Interviewer: The target is the HTH hxlR-type domain-containing protein from a Clostridiales bacterium.

Target sequence: MSEFDPSLPYDSDQMEKGLHLMESIIGGRWNPMILFMLEKGAQSYSALKNGIPYVSDTELKRKLDMLHKHGLIEKQGPADDGRKNEYRLTGFGRKIVHTLHHIMDISCQSCPPLEN

Starting minibinder: ETVFEAIQRLRRRAQQTTNRREKRALIKNAIVLYFVALMTGKESEETIDRMQRLLDTIDPKDLAAALGLAEEEEDQ

Co-folded model of the target and the binder:
């Protein structure tokens, strides 16, 4: 039995994968914090580790690998300032973070977005 | 029907319905379509941007409810 409307352009298997990714990113421990830190710019592993309270090296490495495998982040090569293991959002990752911001901005409801 | 058109259709129907459970399901499906479009990488950047702008017009409370992130009402 299809869990999704069969008139949609993707089959149930594709839709289920998209649902699982969405839930993994939004509901996953540490993932929103990692992504929001990377929105500020490229971050070293150490910066991410220090900016996320109580995350272990094992968990952070695993989360970064998952985000990288799904194409949300990429590793930058050594920067001119000598850093290694810097991570940044991909274009795909920026779209996901934008959606997260839209969702998480529930408390800021005083003004419509009139800039555009 | 393109993916963008499907998202647009689902969003439009979500605006029209008074059934909260139906509204949440429609919005959830629209977001999932967007995620799948991102995962496949087959849509142009321009099309992805249009999809994102379309999702940005959804009330944040409705988005949060559809994703299970807001105060829930157990309708079941």
């Amino acid at each position: 039995m299809s869990e999704f409307d069969p008139s949609l352009p993707y089959d149930s298997d594709q839709m289920e994968k998209g649902l699982h990714l969405m839930e993994s990113i939004i509901g996953g421990r540490w993932n929103p914090m990692i992504l929001f830190m990377l929105e500020k710019g490229a971050q070293s592993y150490s910066a991410l580790k220090n900016g996320i309270p109580y995350v272990s090296d094992t968990e952070l490495k695993r989360k970064l690998d998952m985000l990288h495998k799904h194409g949300l982040i990429e590793k930058q090569g050594p920067a001119d300032d000598g850093r290694k293991n810097e991570y940044r959002l991909t274009g795909f990752g920026r779209k996901i973070v934008h959606t997260l911001h839209h969702i998480m901005d529930i408390s800021c409801q005083s003004c419509p977005p009139l800039e555009n | 029907e393109t993916v963008f058109e499907a998202i647009q259709r689902l969003r439009r129907r979500a605006q029209q319905t008074t059934n909260r459970r139906e509204k949440r399901a429609l919005i959830k499906n629209a977001i999932v379509l967007y995620f799948v479009a991102l995962m496949t990488g087959k849509e142009s950047e321009e099309t992805i941007d249009r999809m994102q702008r379309l999702l940005d017009t959804i009330d944040p409370k409705d988005l949060a409810a559809a994703l299970g992130l807001a105060e829930e009402e157990e309708d079941q």

Designer: Every structure and outcome here is a computed prediction, not a measurement.

Interviewer: In the first trial, is changing the binder's leucine 69 to methionine bad news for predicted binding?

Designer: No, the predicted news is neutral. This loop residue keeps touching target Ile26 and now reaches Ile103 and Met104, without evident benefit. The starting design remains the running best.

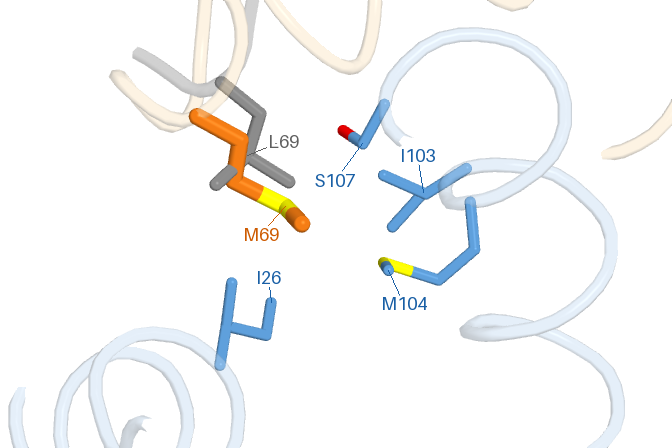
Leucine 69 to methionine near target Ile26, Ile103 and Met104, with the old side chain gray, the new one orange and target residues blue. Dashes in these pictures mark polar contacts in a single prediction; the description keeps to bonds found in a majority of the models.

Interviewer: Would leucine 38 to proline, methionine 39 to glutamate, glutamine 52 to glutamate and proline 60 to alanine make the binder better?

Designer: Probably not; it looks worse, with no reliable placement on the target. Binder Leu38 and Met39 had covered target Phe92 and Leu21 respectively. Proline could disrupt the binder's second helix, and glutamate suits oily surfaces poorly, but no replacement is isolated.

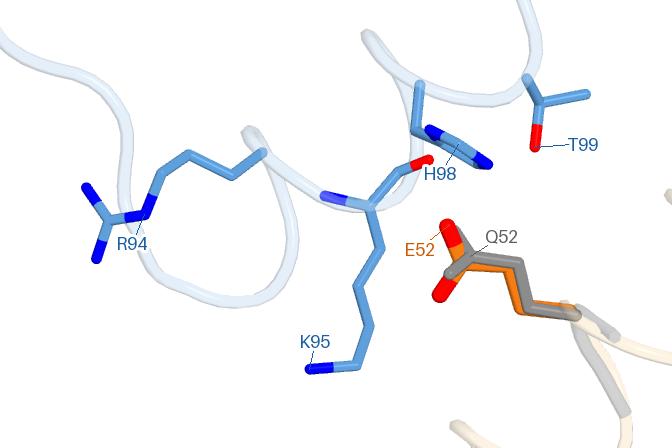
Glutamine 52 to glutamate near target Lys95 and His98.

Interviewer: Can you tell me whether leucine 33 to phenylalanine damages the interface?

Designer: Yes, predicted binding suffers, and the docking becomes uncertain. The leucine, in the second helix, nestles among target Leu8, Pro9, Tyr10 and Met15, where a rigid ring may fit badly.

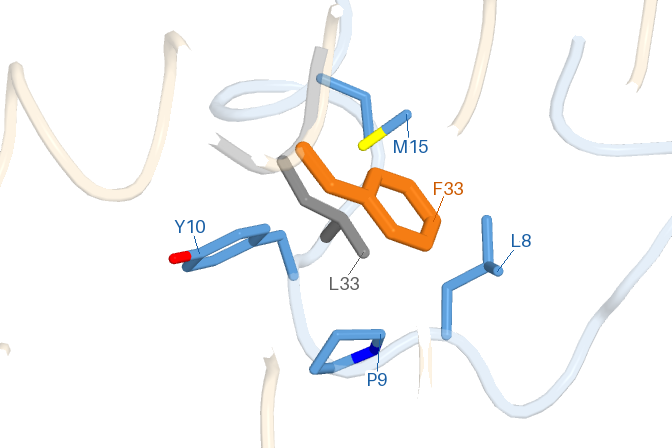
Leucine 33 to phenylalanine near target Leu8, Pro9, Tyr10 and Met15.

Interviewer: Rate alanine 6 to glutamate, glutamate 45 to lysine, aspartate 49 to glutamate and leucine 67 to arginine as a modification.

Designer: Harmful, most likely; no dependable complex emerges. Binder Ala6 lay against target Pro9, and binder Leu67 against target Met22, Ile26 and Ile103. Charging those nonpolar contacts could be costly, as could placing lysine near target Lys95.

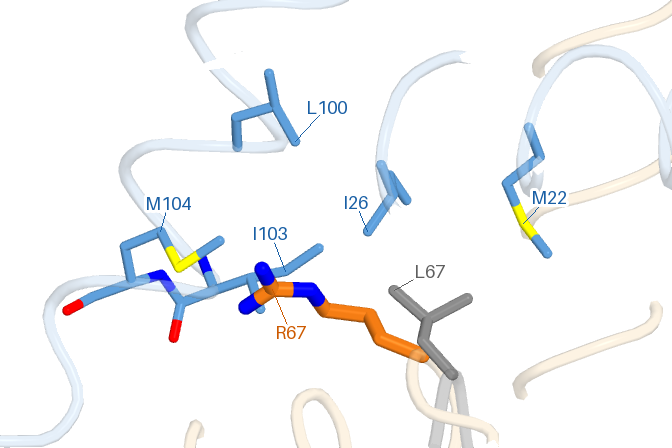
Leucine 67 to arginine, overlaid on the earlier pose, near target Met22, Ile26 and Ile103.

Interviewer: Compare arginine 9 to tyrosine, asparagine 29 to alanine and leucine 69 to alanine with the running best. Which is predicted to bind more tightly?

Designer: The running best, by prediction; the variant's position is unresolved. The alanines shorten side chains that touched target Phe4 and Ile26, perhaps leaving gaps, though the tyrosine could also be responsible.

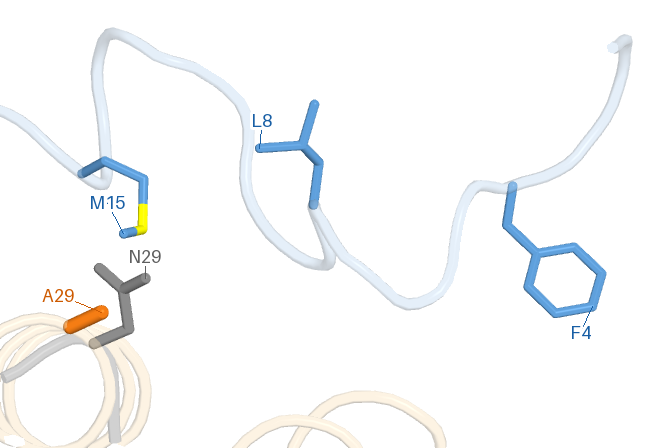
Asparagine 29 to alanine near target Phe4, Leu8 and Met15.

Interviewer: If the binder carried valine 3 to tyrosine, would modelled binding get stronger?

Designer: No, it is expected to weaken, with no trustworthy arrangement found. This first-helix valine rests against target Pro9 and Tyr10, where tyrosine may be too bulky.

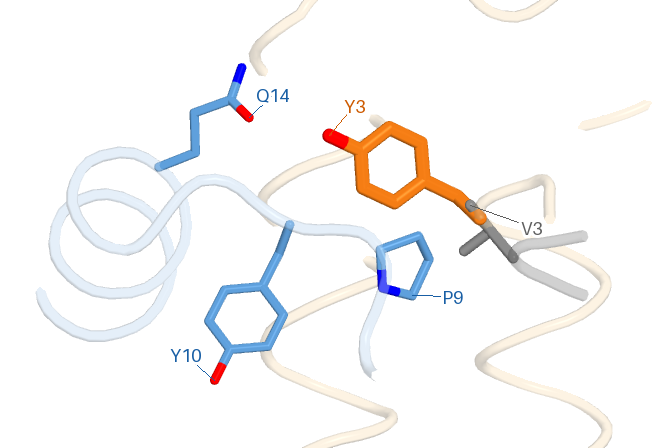
Valine 3 to tyrosine near target Pro9 and Tyr10.

Interviewer: Are arginine 9 to glycine, phenylalanine 35 to tyrosine, methionine 39 to lysine and alanine 64 to isoleucine bad news?

Designer: Yes, modelled binding suffers, and the placement is doubtful. Binder Phe35 sat against target Leu21, Met22 and Ile96, oily surroundings for a hydroxyl. Binder Met39 touched target Lys17, which might repel lysine. Neither explanation is tested separately.

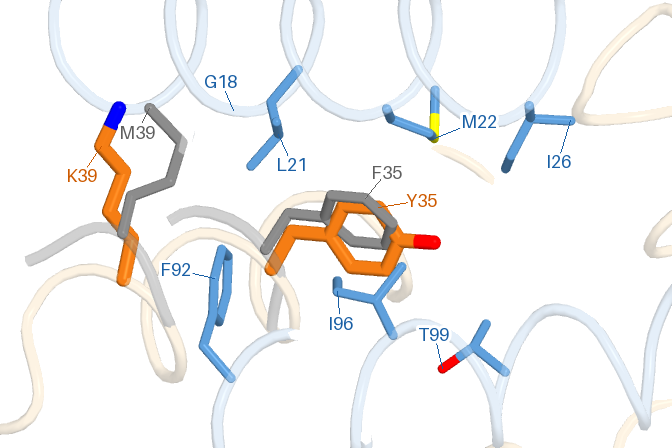
Phenylalanine 35 to tyrosine and methionine 39 to lysine near target Leu21, Met22, Phe92 and Ile96.

Interviewer: Would leucine 63 to tyrosine make the binder better?

Designer: Probably, yes, and it becomes the running best. From the fourth helix, tyrosine keeps leucine's contacts with target His102 and Ile103 and adds Thr99. That reach may outweigh the backbone hydrogen bonds lost between binder Gln52 and target Lys95, and binder Asp56 and target His102.

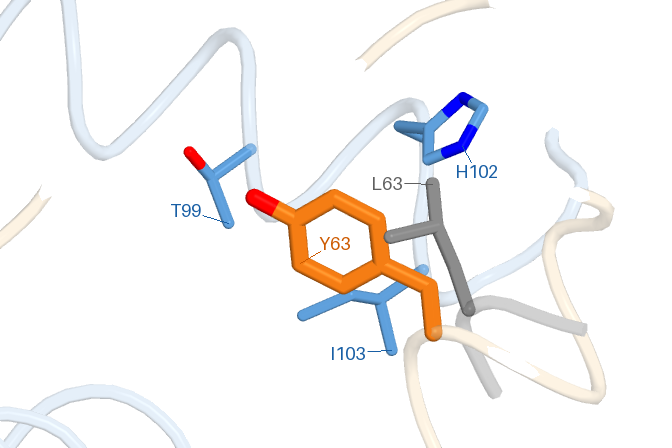
Leucine 63 to tyrosine near target Thr99, His102 and Ile103.

Interviewer: Does glutamine 52 to leucine damage the interface?

Designer: Yes, predicted binding suffers. This third-helix residue keeps touching target His98 and adds Lys95, while binder Arg9 gains a salt bridge to target Asp5. The contacts don't explain the decline.

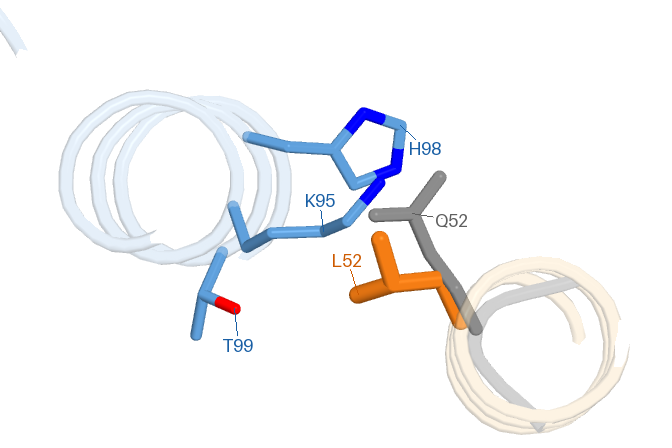
Glutamine 52 to leucine near target Lys95, His98 and Thr99.

Interviewer: Rate tyrosine 34 to isoleucine, glutamate 45 to aspartate, aspartate 49 to glutamate and glutamine 52 to leucine together.

Designer: Beneficial, most likely, so all four enter the running best. The binder shifts. Its Asp45 takes over the salt bridge to target Lys95 from position 49, where glutamate now hydrogen-bonds to target His98. Binder Leu52 meets target Thr99 and His102, while binder Ile34 stays peripheral. Leucine 52 alone fared worse, so its value seems to depend on its neighbors.

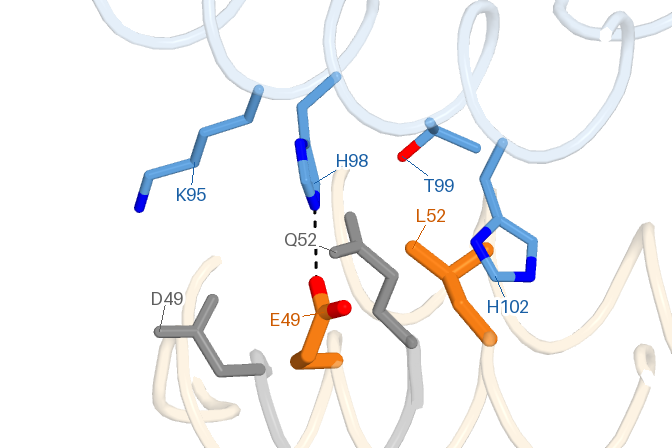
Glutamine 52 to leucine and aspartate 49 to glutamate near target Lys95, His98, Thr99 and His102.

Interviewer: Which is expected to bind more tightly, the running best or a variant with glutamate 1 to leucine, valine 32 to threonine, valine 36 to methionine and glutamate 49 to tyrosine?

Designer: The running best, by a wide predicted margin. Binder position 32 loses target Met22, and position 36 trades target Met15 for Gly18. The tyrosine preserves the hydrogen bond to target His98. Disturbing the second helix's hydrophobic fit is a plausible cause.

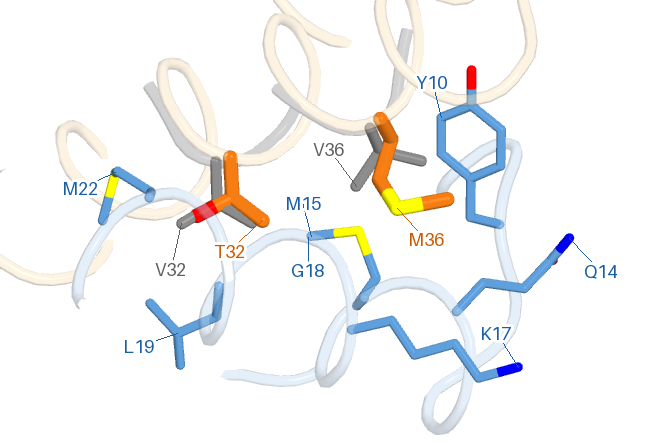
Valine 32 to threonine and valine 36 to methionine near target Met15, Gly18 and Met22.

Interviewer: With leucine 33 to valine, arginine 53 to phenylalanine and leucine 55 to isoleucine, would computed binding get stronger?

Designer: No, it is expected to stay about the same, so they aren't kept. Valine loses target Pro9 but retains Leu8, Tyr10 and Met15, suggesting a smaller aliphatic side chain suffices. The other two positions hardly engage the target.

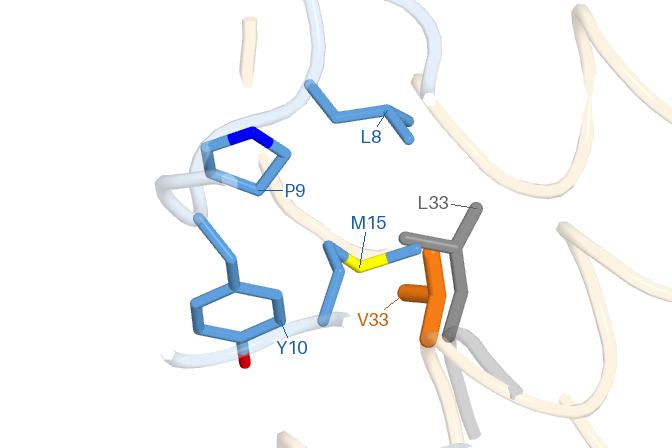
Leucine 33 to valine near target Leu8, Pro9, Tyr10 and Met15.

Interviewer: Is leucine 67 to valine bad news?

Designer: No, good news: predicted binding rises, and the running best takes it on. In the shifted pose, this fourth-helix leucine touched only target Ile103; valine also meets Ile26. Its compact shape may settle better between them.

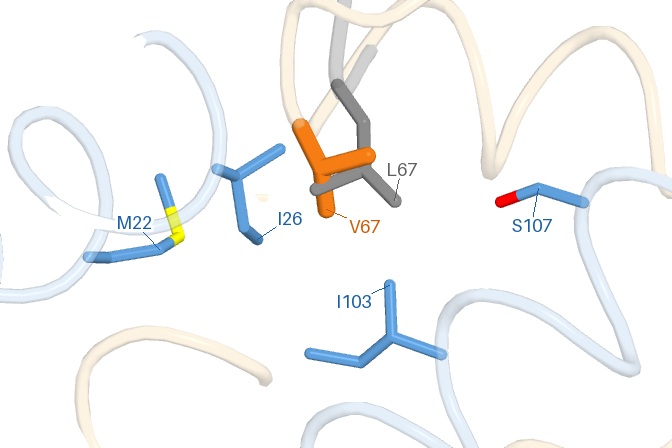
Leucine 67 to valine near target Met22, Ile26 and Ile103.

Interviewer: Would alanine 25 to arginine, tyrosine 63 to arginine and alanine 70 to isoleucine make the binder better?

Designer: Probably, yes; all three join the running best. Position 63 exchanges contacts with target Ile103 and Ile106 for a hydrogen bond to the His102 backbone, which suits arginine's long reach and polar tip. Binder Val67 gains target Met22, and binder Leu69 gains target Met104. Binder Arg25 only grazes target Glu3, and binder Ile70 has no lasting contact, but the credit can't be divided.

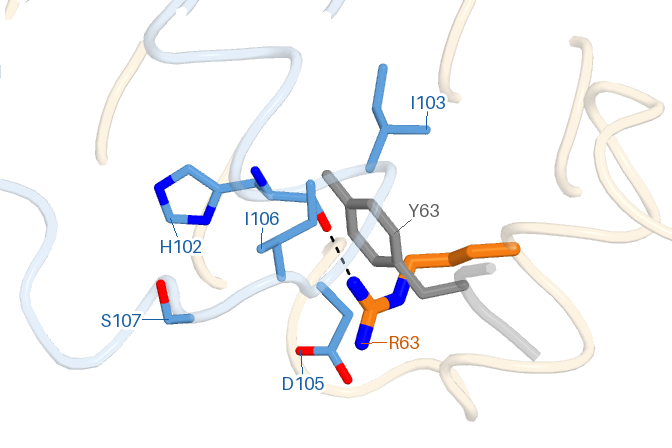
Tyrosine 63 to arginine near target His102, Ile103 and Ile106.

Interviewer: Can you tell me whether glutamine 16 to alanine damages the interface?

Designer: No, predicted binding holds, and the running best stands. Neither side chain at this first-helix position engages the target. Binder Arg9 loses its hydrogen bond to target Ser7, apparently at little cost.

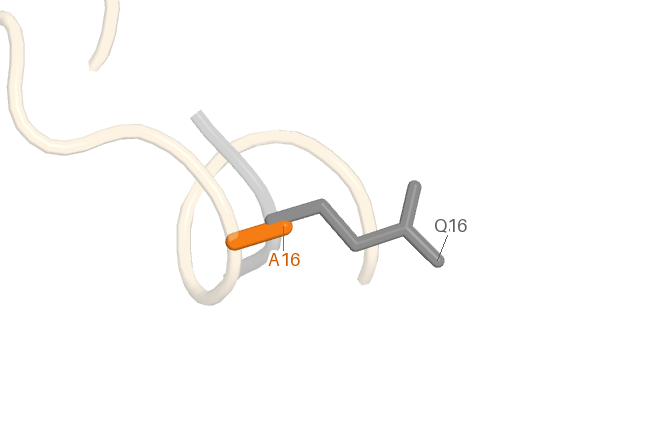
Glutamine 16 to alanine, with no target residue close enough to draw.

Interviewer: Rate valine 3 to tyrosine, phenylalanine 35 to leucine and alanine 37 to proline.

Designer: Very harmful, most likely. Position 35 gains target Ile26 but loses Gly18, Ile96 and Ile103, while position 3 loses target Pro9. Binder Arg9 also lets go of target Asp5 and Ser7. Proline may distort the second helix, and this tyrosine already fared badly alone, so the missing ring can't take all the blame.

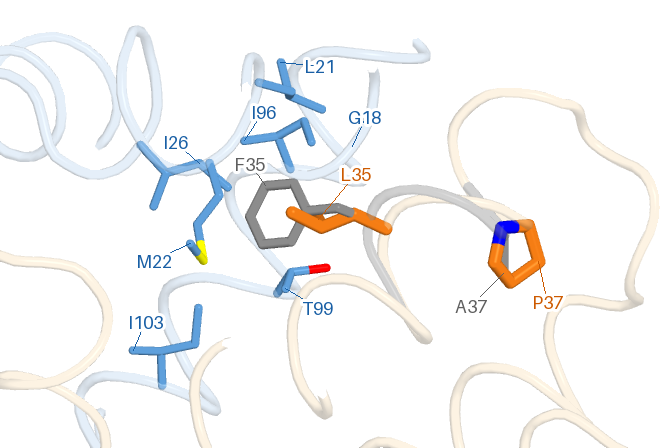
Phenylalanine 35 to leucine and alanine 37 to proline near target Leu21, Met22, Ile96 and Ile103.

Interviewer: Compare valine 3 to threonine, leucine 33 to tyrosine, phenylalanine 35 to isoleucine and proline 60 to asparagine with the running best. Which has the tighter predicted binding?

Designer: The running best is expected to come out ahead. The threonine, tyrosine and asparagine add hydrogen bonds to target Tyr10 and the Asp5 and Asp105 backbones, respectively. However, position 35 loses target Gly18 and Ile103, binder Ile31 loses target Met22, and binder Val32 loses target Met15. The polar gains seemingly can't repay the looser hydrophobic center.

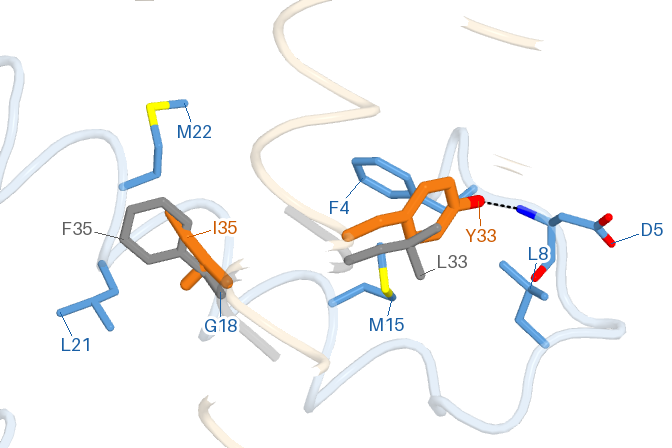
Phenylalanine 35 to isoleucine and leucine 33 to tyrosine near target Asp5, Met15, Leu21 and Met22.

Interviewer: Which design comes out best overall?

Designer: The one completed by the Arg25, Arg63 and Ile70 replacements, which also carries Ile34, Asp45, Glu49, Leu52 and Val67. Its interface is confidently modelled, and its predicted binding is far better than the starting design's.

Final sequence: ETVFEAIQRLRRRAQQTTNRREKRRLIKNAIVLIFVALMTGKESDETIERMLRLLDTIDPKDRAAAVGLIEEEEDQ

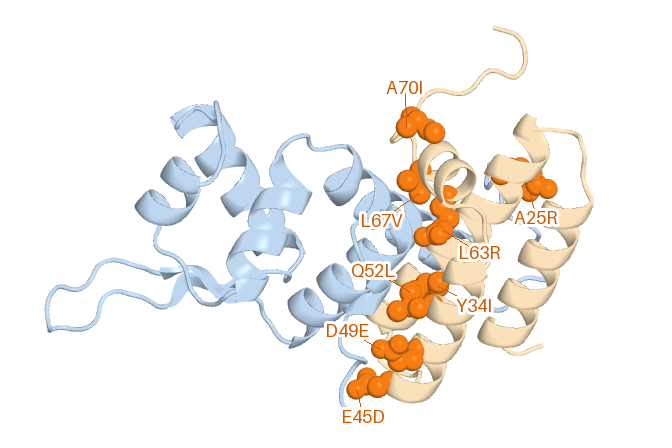
The final complex, with the target pale blue, the binder pale orange and the changed side chains as orange spheres.

Interviewer: What does this target want from a binder?

Designer: The predictions favor a hydrophobic second helix, with binder Val32, Phe35, Val36 and Met39 covering the surface around target Met15, Leu21, Met22 and Ile96. They favor modest aliphatic side chains at binder positions 3 and 33, beside target Pro9 and Tyr10, and valine at 67, by target Ile26.

Around that center, they favor polar partners: binder Arg9 for target Asp5, binder Asp45 for target Lys95, and binder Glu49 for target His98, with binder Leu52 alongside. Binder position 63 seems to suit a far-reaching tyrosine or arginine near target His102.

Avoid aromatic rings at binder positions 3 and 33. Be wary also of replacing Phe35, putting proline into the second helix or charging the hydrophobic contacts, though those warnings rest on replacements made in groups.